Designing a minibinder against a DUF6664 family protein

The target is a DUF6664 family protein from Eubacteriales, possibly a single domain of it: MSYSKDSQDFVLNNLVKRVEELFGEIDSDIATNLLHSNEEYSKLYYRLIEIQQQYPAVQKAVDGEGGVSLNKDEHKALIEYLRVYEETDSMERLEAYFQGHADCMAYLKRISAL

The starting design is an 82-residue minibinder: MSIREKLKEAVEKLLSGAKSKKEKIFVLAHSMAYIFFRMREILKRNKGKESKEEIKYLVLYILVLMEKIEEVAEEMKKEEKK

Here is the predicted structure of the unmutated complex.
Amino acid sequence: MSYSKDSQDFVLNNLVKRVEELFGEIDSDIATNLLHSNEEYSKLYYRLIEIQQQYPAVQKAVDGEGGVSLNKDEHKALIEYLRVYEETDSMERLEAYFQGHADCMAYLKRISAL
Amino acid sequence: MSIREKLKEAVEKLLSGAKSKKEKIFVLAHSMAYIFFRMREILKRNKGKESKEEIKYLVLYILVLMEKIEEVAEEMKKEEKK
């Protein structure tokens, strides 16, 4: 057991933690950019908010760890929520994919590798 | 063999088909972009439970890719000065 190994693990674990925090910021930026630039995404995003506001049981089901009972209307609302969520997630995933490539190009330009 | 050494070998294998240093740069950058995308997907799905070791491995992979990019870019700059 060496001092050096524990120090190297500590540094790497800190980098991983910073990457996890960074991705939280990146995801927020992606959503903000899409809200600004894509009307279809904006409508879907606000529909998710509307469903959660209109149906508190759906919000609890999505956010909570405990059991939730849903009546017929709440169950239909949850199904719509999940469908709309998948659509916004798909749009965000595509945006994240292209943003990653754009960031790598900017990195290459900054280090004069182009 | 260490994980870092295994990753260095994997990066050299990625580059085995590249025909120029510029092509090497593009292959490395694409690989890095894909790994960032992959990390985002893992973190979104797993919410940090069993994903920490996989993320740790991918962060190390990014570092090895960046090291190689800088190496190739420096070689390109030396060639331009001659």

All structures here are computed, and each reported effect rests on a model's assessment of the interface, not on measurement.

The binder meets the target with its second and third helices. Along helix 2, Ala29, Met32 and Ala33 lie against the target's helical stretch from His101 to Leu108, while the binder's Phe36, Met39 and Leu43 gather around target Phe23. Helix 3 covers target Leu12, Leu15 and Val16 and continues toward Tyr107 and Ala113. Salt bridges supplement this packing, including one from binder Arg40 to target Asp27. Each step edits the running best, initially this design.

1. Phenylalanine 37 goes to tyrosine, arginine 40 to leucine and alanine 73 to leucine. Phe37 touches target Arg93 and Tyr97, Arg40 meets target Phe23, Ala96 and Asp27, and Ala73 touches target Ala113. When you put these edits into the binder, predicted affinity falls sharply. The model cannot place the binder reliably. Losing the Asp27 salt bridge may contribute, but no edit is isolated.

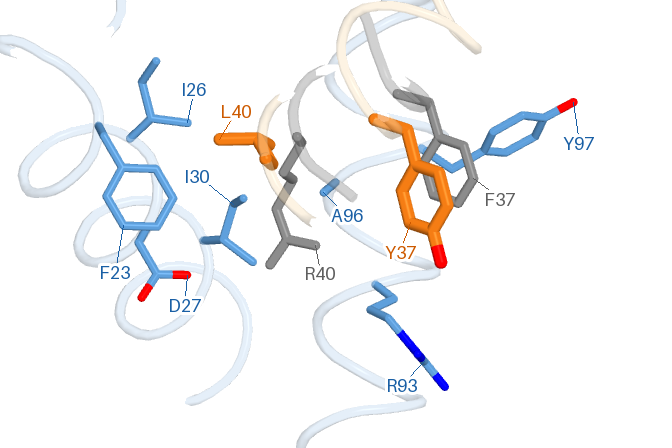
Arginine 40 to leucine and phenylalanine 37 to tyrosine near target Asp27, Arg93 and Tyr97, with old side chains gray, new ones orange and target residues blue. In every panel, a dashed line is a polar contact in that particular model; a bond that most other predictions lack is treated as absent in the text.

2. This step changes phenylalanine 36 to methionine, glutamate 41 to lysine and lysine 52 to glutamate. Phe36 rests on target Phe23, while Glu41 and Lys52 pair with target Arg93 and Glu20. When these edits are introduced, predicted binding declines. The binder's placement is uncertain, plausibly because both charge reversals turn attraction into repulsion.

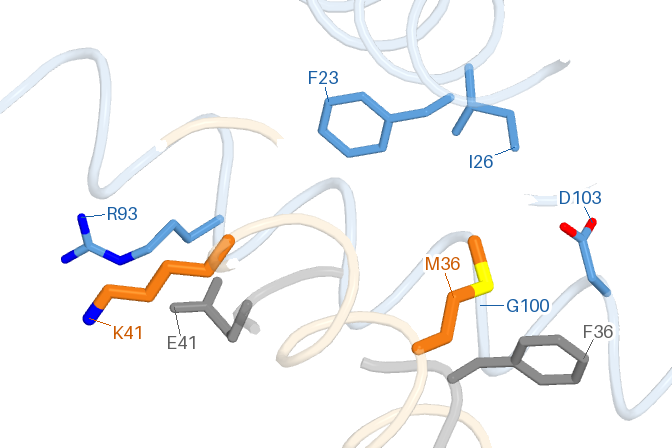
Phenylalanine 36 to methionine and glutamate 41 to lysine, with target Phe23 and Arg93.

3. Methionine 32, which lies against target Cys104 and Tyr107, goes to leucine. Introduce this edit and you get essentially no shift in predicted binding. Leucine keeps the same partners, suggesting that a similarly sized hydrophobic side chain serves equally well. Methionine stays.

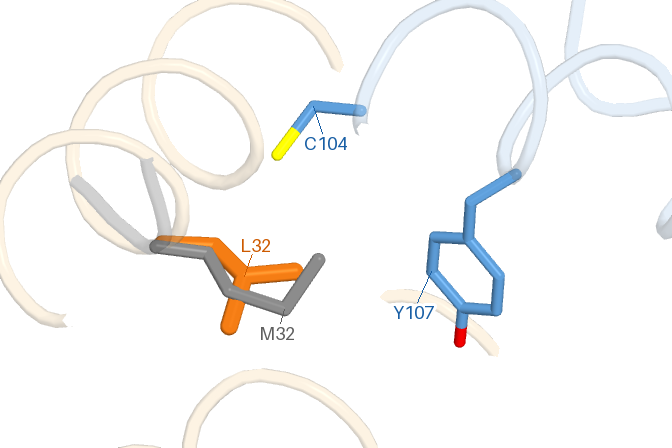
Methionine 32 to leucine beside target Cys104 and Tyr107.

4. On helix 3, valine 59 goes to isoleucine. The valine touches target Leu12 and Val16. With this edit in place, the binder is predicted to outperform the running best. Ile59 meets target Leu15, Val16 and Val19, so its extra carbon probably fills this hydrophobic patch better. Elsewhere, binder Met39 loses target Val19, while binder Glu70 and Lys77 gain contacts with target Tyr107 and Ser112. The edit is carried forward.

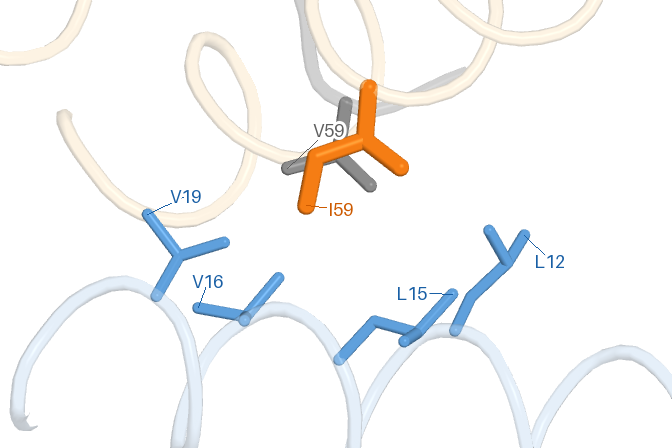
Valine 59 to isoleucine among target Leu12, Leu15, Val16 and Val19.

5. Glutamate 41, on helix 2 and now simply resting against target Arg93, goes to isoleucine. For this variant, the computed strength of binding shrinks. Isoleucine still touches Arg93, so the likely cost is removing a negative charge beside the positive arginine.

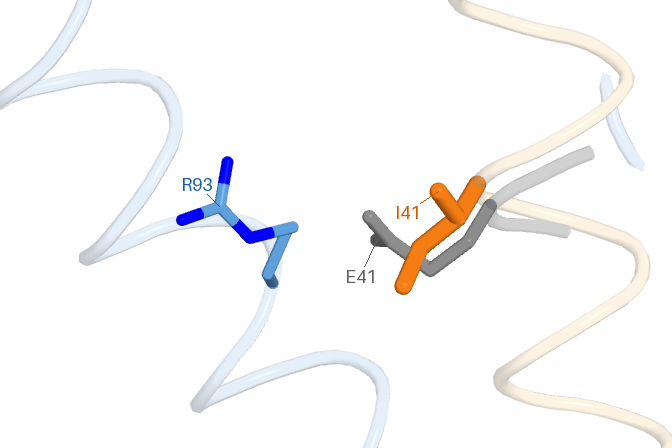
Glutamate 41 to isoleucine next to target Arg93.

6. Alanine 33 goes to glutamine, glutamate 41 to tryptophan and leucine 60 to methionine. The old residues touch target His101, Arg93 and Leu12, respectively. Due to these edits, the modelled interaction is severely undermined, and no dependable arrangement emerges. Glutamine may crowd the target helix and tryptophan removes a charge, but their effects cannot be separated.

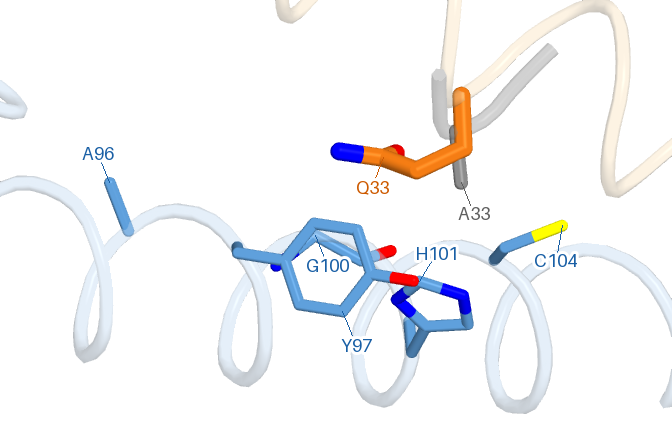
Alanine 33 to glutamine facing target Gly100, His101 and Cys104.

7. Tyrosine 34, on helix 2 without a lasting target contact, goes to alanine. When you put this edit into the binder, predicted affinity holds. Alanine finds no partner either, and binder Glu70 loses its hydrogen bond to target Tyr107. The ring appears dispensable, but the running best is unchanged.

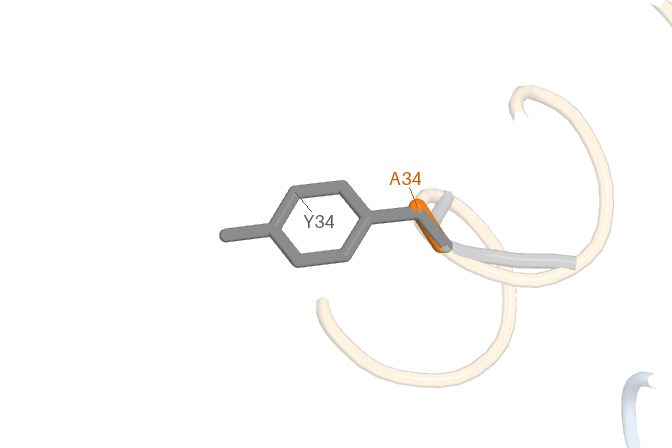
Tyrosine 34 to alanine, with no target residue close enough to draw.

8. Isoleucine 3, on helix 1 and clear of the target, goes to leucine. When this edit is introduced, predicted binding holds steady. Leucine also stays out of the interface, which probably explains the indifference. The edit is not kept.

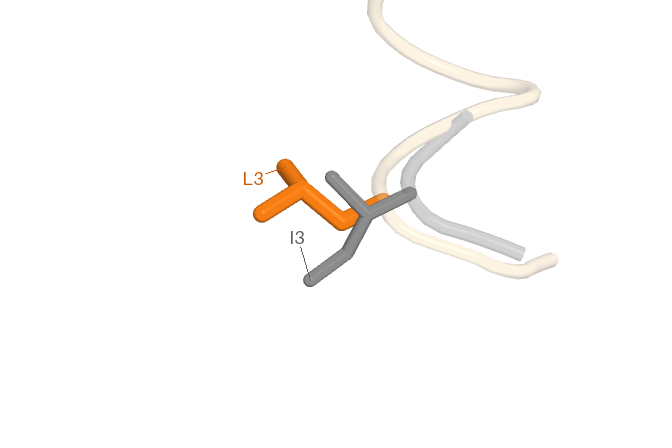
Isoleucine 3 to leucine, with no target residue nearby.

9. Alanine 29, which sits against target Leu108, goes to leucine. Introduce this edit and you get a steep decline in predicted binding. The model no longer settles on a placement. The helices probably approach too closely here to admit a larger side chain, even a hydrophobic one.

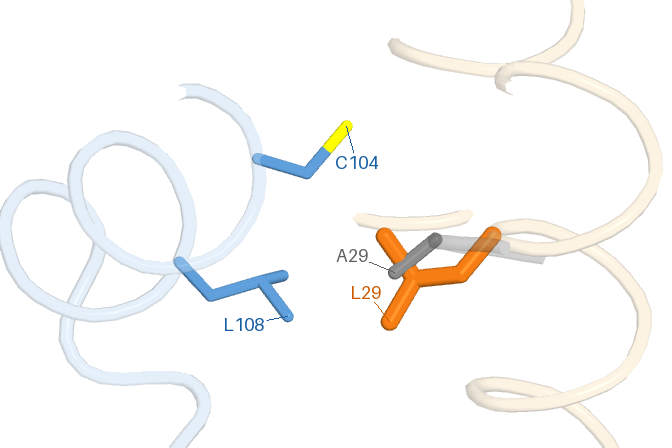
Alanine 29 to leucine beside target Cys104 and Leu108.

10. Lysine 77 goes to glycine. Late in helix 3, the lysine hydrogen-bonds to the backbone of target Ile111 and touches Ser112. With glycine in place, the binder is predicted to underperform the running best. Those contacts vanish, as do others with target Ile26, Tyr107 and Ala113. Glycine's flexibility may also loosen the helix.

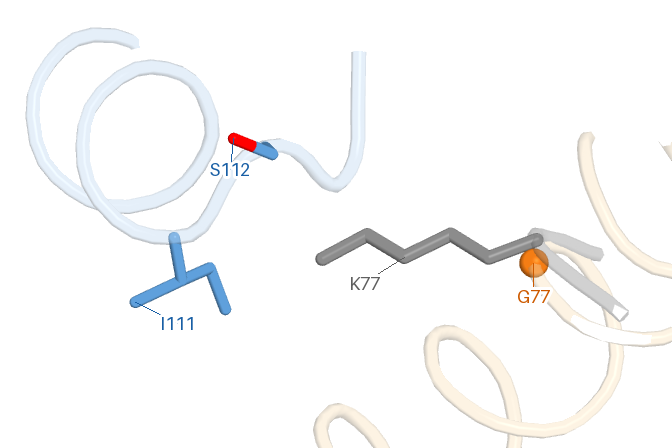
Lysine 77 to glycine near target Ile111 and Ser112.

11. Alanine 29 goes to valine, methionine 32 to tryptophan and glutamate 70 to tyrosine. Ala29 touches target Leu108, Met32 touches target Cys104 and Tyr107, and Glu70 hydrogen-bonds to that tyrosine. For this variant, the expected strength of binding shrinks greatly. No trustworthy complex emerges. All three edits add bulk against the same helix, so crowding is a reasonable guess.

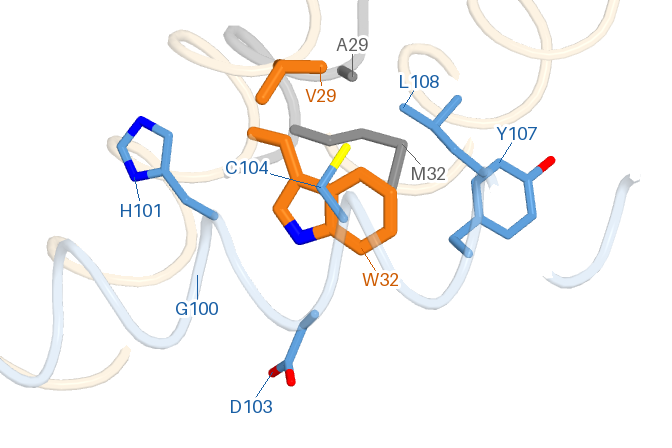
Methionine 32 to tryptophan and alanine 29 to valine, with target Cys104, Tyr107 and Leu108.

12. Tyrosine 34 goes to alanine, phenylalanine 36 to tyrosine and lysine 56 to isoleucine. Tyr34 has no regular partner, Phe36 touches target Phe23 and Ile26, and Lys56 meets target Asn13 and Val16. Due to these edits, the modelled interaction is reinforced. Tyr36 lies against target Phe23, Gln99 and Gly100 and hydrogen-bonds to Asp103, while Ile56 covers target Leu12 and Val16. The new hydroxyl offers a plausible explanation, though this step does not isolate it. All three edits are carried forward.

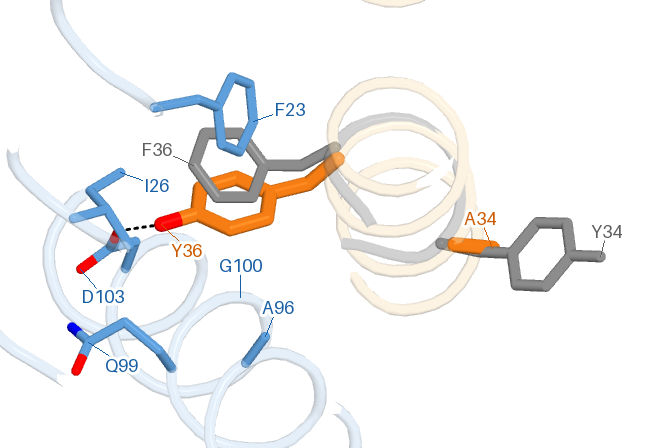
Phenylalanine 36 to tyrosine and tyrosine 34 to alanine, with target Phe23, Gln99, Gly100 and Asp103.

13. Isoleucine 56, against target Leu12 and Val16, goes back to lysine. When you put this edit into the binder, predicted affinity holds. Lysine keeps both partners and hydrogen-bonds to target Asn13. Together with step 7, this points to Tyr36 as the likely source of the gain in step 12. Isoleucine stays.

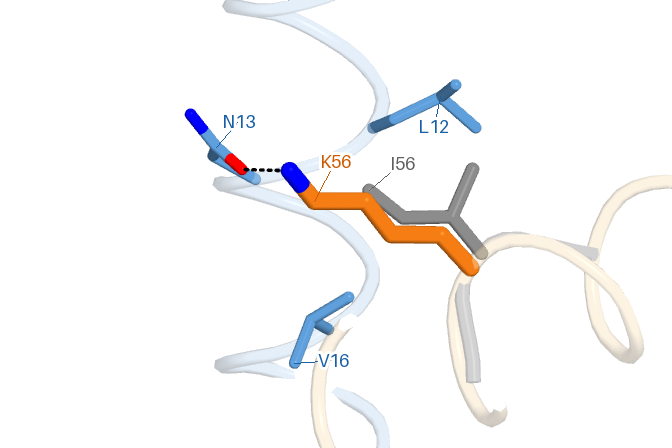
Isoleucine 56 to lysine near target Leu12, Asn13 and Val16.

14. Phenylalanine 37 goes to tryptophan, leucine 43 to isoleucine and glutamate 70 to alanine. Phe37 touches target Arg93, Ala96 and Tyr97, Leu43 touches target Glu20 and Phe23, and Glu70 hydrogen-bonds to target Tyr107. When these edits are introduced, predicted binding declines sharply. Trp37 keeps Tyr97 and hydrogen-bonds to the Arg93 backbone but loses Ala96. Ile43 keeps its partners, and Ala70 has none. Poorer packing may matter, but the contacts do not single out a cause.

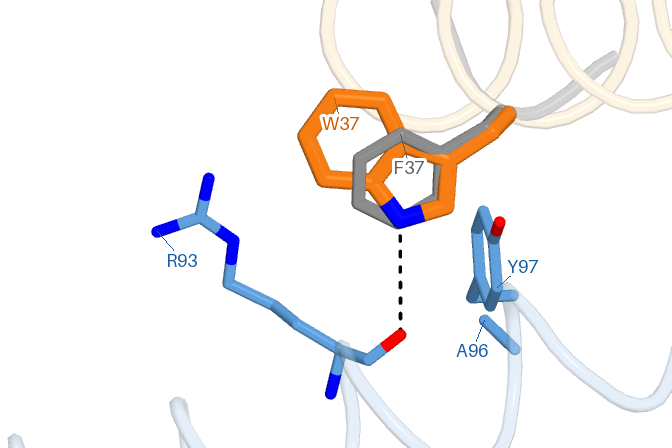
Phenylalanine 37 to tryptophan beside target Arg93, Ala96 and Tyr97.

15. Tyrosine 36 goes to leucine, glutamate 41 to aspartate and isoleucine 59 to leucine. Tyr36 spans target Phe23 and Asp103, Glu41 touches target Arg93, and Ile59 covers target Leu15, Val16 and Val19. With these edits in place, the binder is predicted to fall far short of the running best. Leu36 only grazes the target and lacks the Asp103 hydrogen bond, while Leu59 loses Val16. These losses probably outweigh the salt bridge from Asp41 to Arg93.

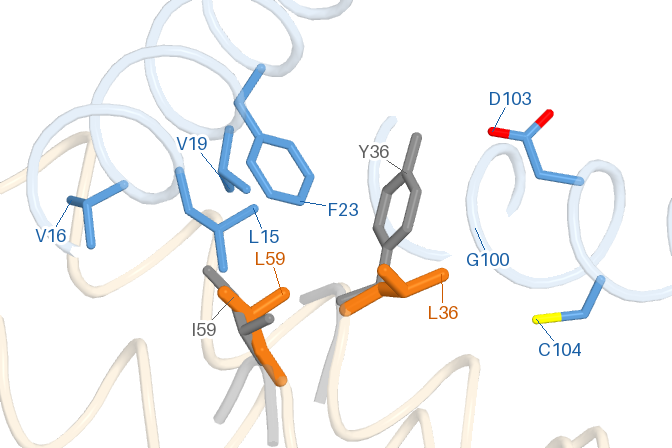
Tyrosine 36 to leucine and isoleucine 59 to leucine, with target Val16, Val19, Phe23 and Asp103.

16. Alanine 33, against target His101, goes to glycine. Introduce this edit and you get a decline in predicted binding. Glycine merely brushes the target, and neighboring contacts rearrange, with binder Ala29 trading target Leu108 for His101 and Cys104. Alanine's methyl group probably both seats and stabilizes helix 2.

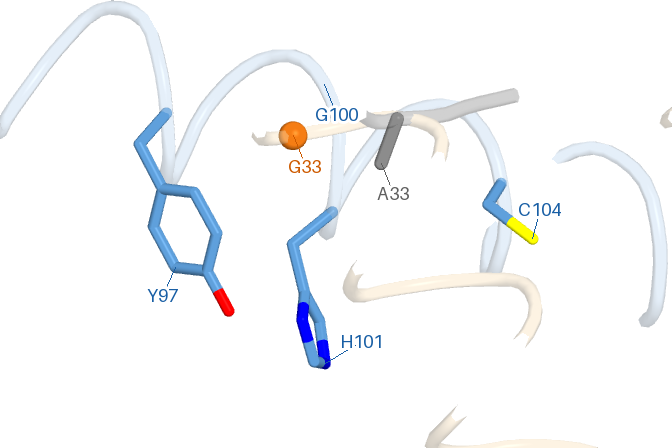
Alanine 33 to glycine facing target Tyr97, Gly100 and His101.

17. Histidine 30, which hydrogen-bonds from helix 2 to target His101, goes to phenylalanine. With this edit in place, the binder is predicted to outperform the running best. Phe30 lies against His101, suggesting that a nonpolar ring suits this spot better than the hydrogen bond does. Charged contacts also shift around target Asp89 and Arg93. The edit is carried forward.

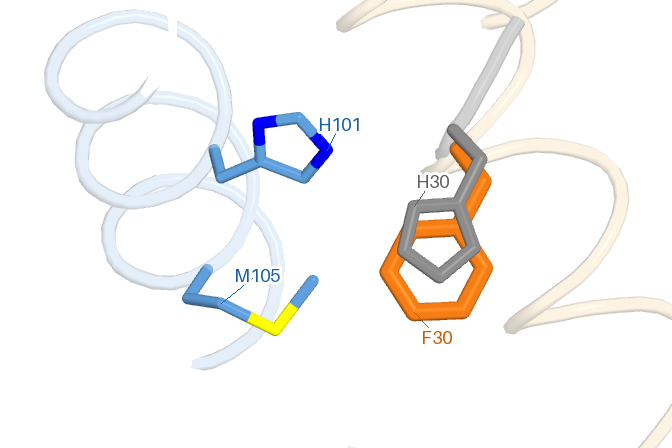
Histidine 30 to phenylalanine near target His101 and Met105.

18. Methionine 32, still touching target Cys104 and Tyr107, goes to tyrosine. For this variant, the computed strength of binding shrinks. Tyr32 keeps only Cys104, and binder Phe26 and Ala29 lose target Leu114 and Leu108. The rigid ring probably fits poorly in a space that accepts methionine or leucine.

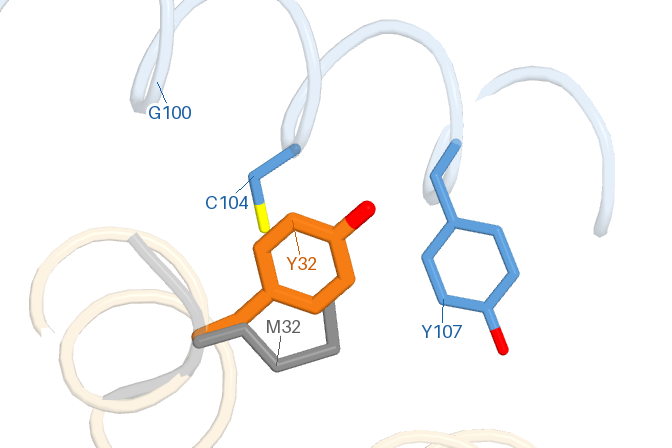
Methionine 32 to tyrosine beside target Gly100, Cys104 and Tyr107.

The overall best design comes from step 17 and is predicted to bind far better than the start. It carries histidine 30 to phenylalanine, tyrosine 34 to alanine, phenylalanine 36 to tyrosine, lysine 56 to isoleucine and valine 59 to isoleucine.

Its sequence is: MSIREKLKEAVEKLLSGAKSKKEKIFVLAFSMAAIYFRMREILKRNKGKESKEEIIYLILYILVLMEKIEEVAEEMKKEEKK

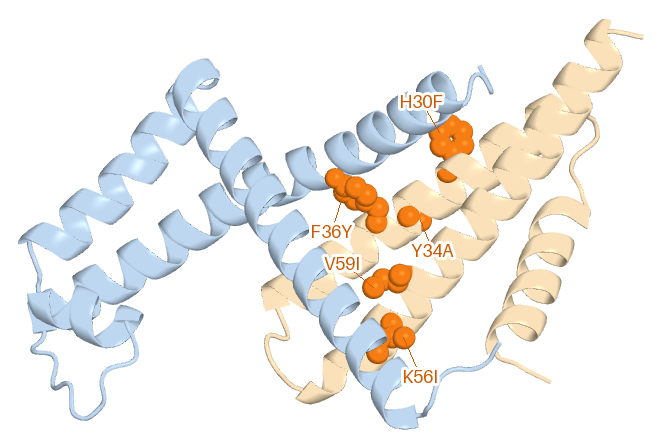
The final complex, with the target pale blue, the binder pale orange and side chains that differ from the start as orange spheres.

Against this target, the predictions favor closely fitted hydrophobic packing from helices 2 and 3, supported by polar contacts. They favor phenylalanine at binder position 30 against target His101, and isoleucine at 59 against target Leu15, Val16 and Val19. Tyrosine appears to suit position 36, where it can both touch target Phe23 and hydrogen-bond to Asp103. Along the target helix from His101 to Leu108, they prefer alanine at binder positions 29 and 33, and methionine or leucine at 32. They also favor keeping binder Glu41 beside target Arg93 and binder Lys77 beside target Ile111.

Binder positions 3, 34 and 56 tolerate the alternatives tried. The binder's Phe37, Arg40 and Leu43 are sensible to keep, though they change only alongside other edits. The predictions argue against extra bulk at 29, large rings at 32, glycine at 33 or 77, and a hydrophobic replacement for the glutamate at 41.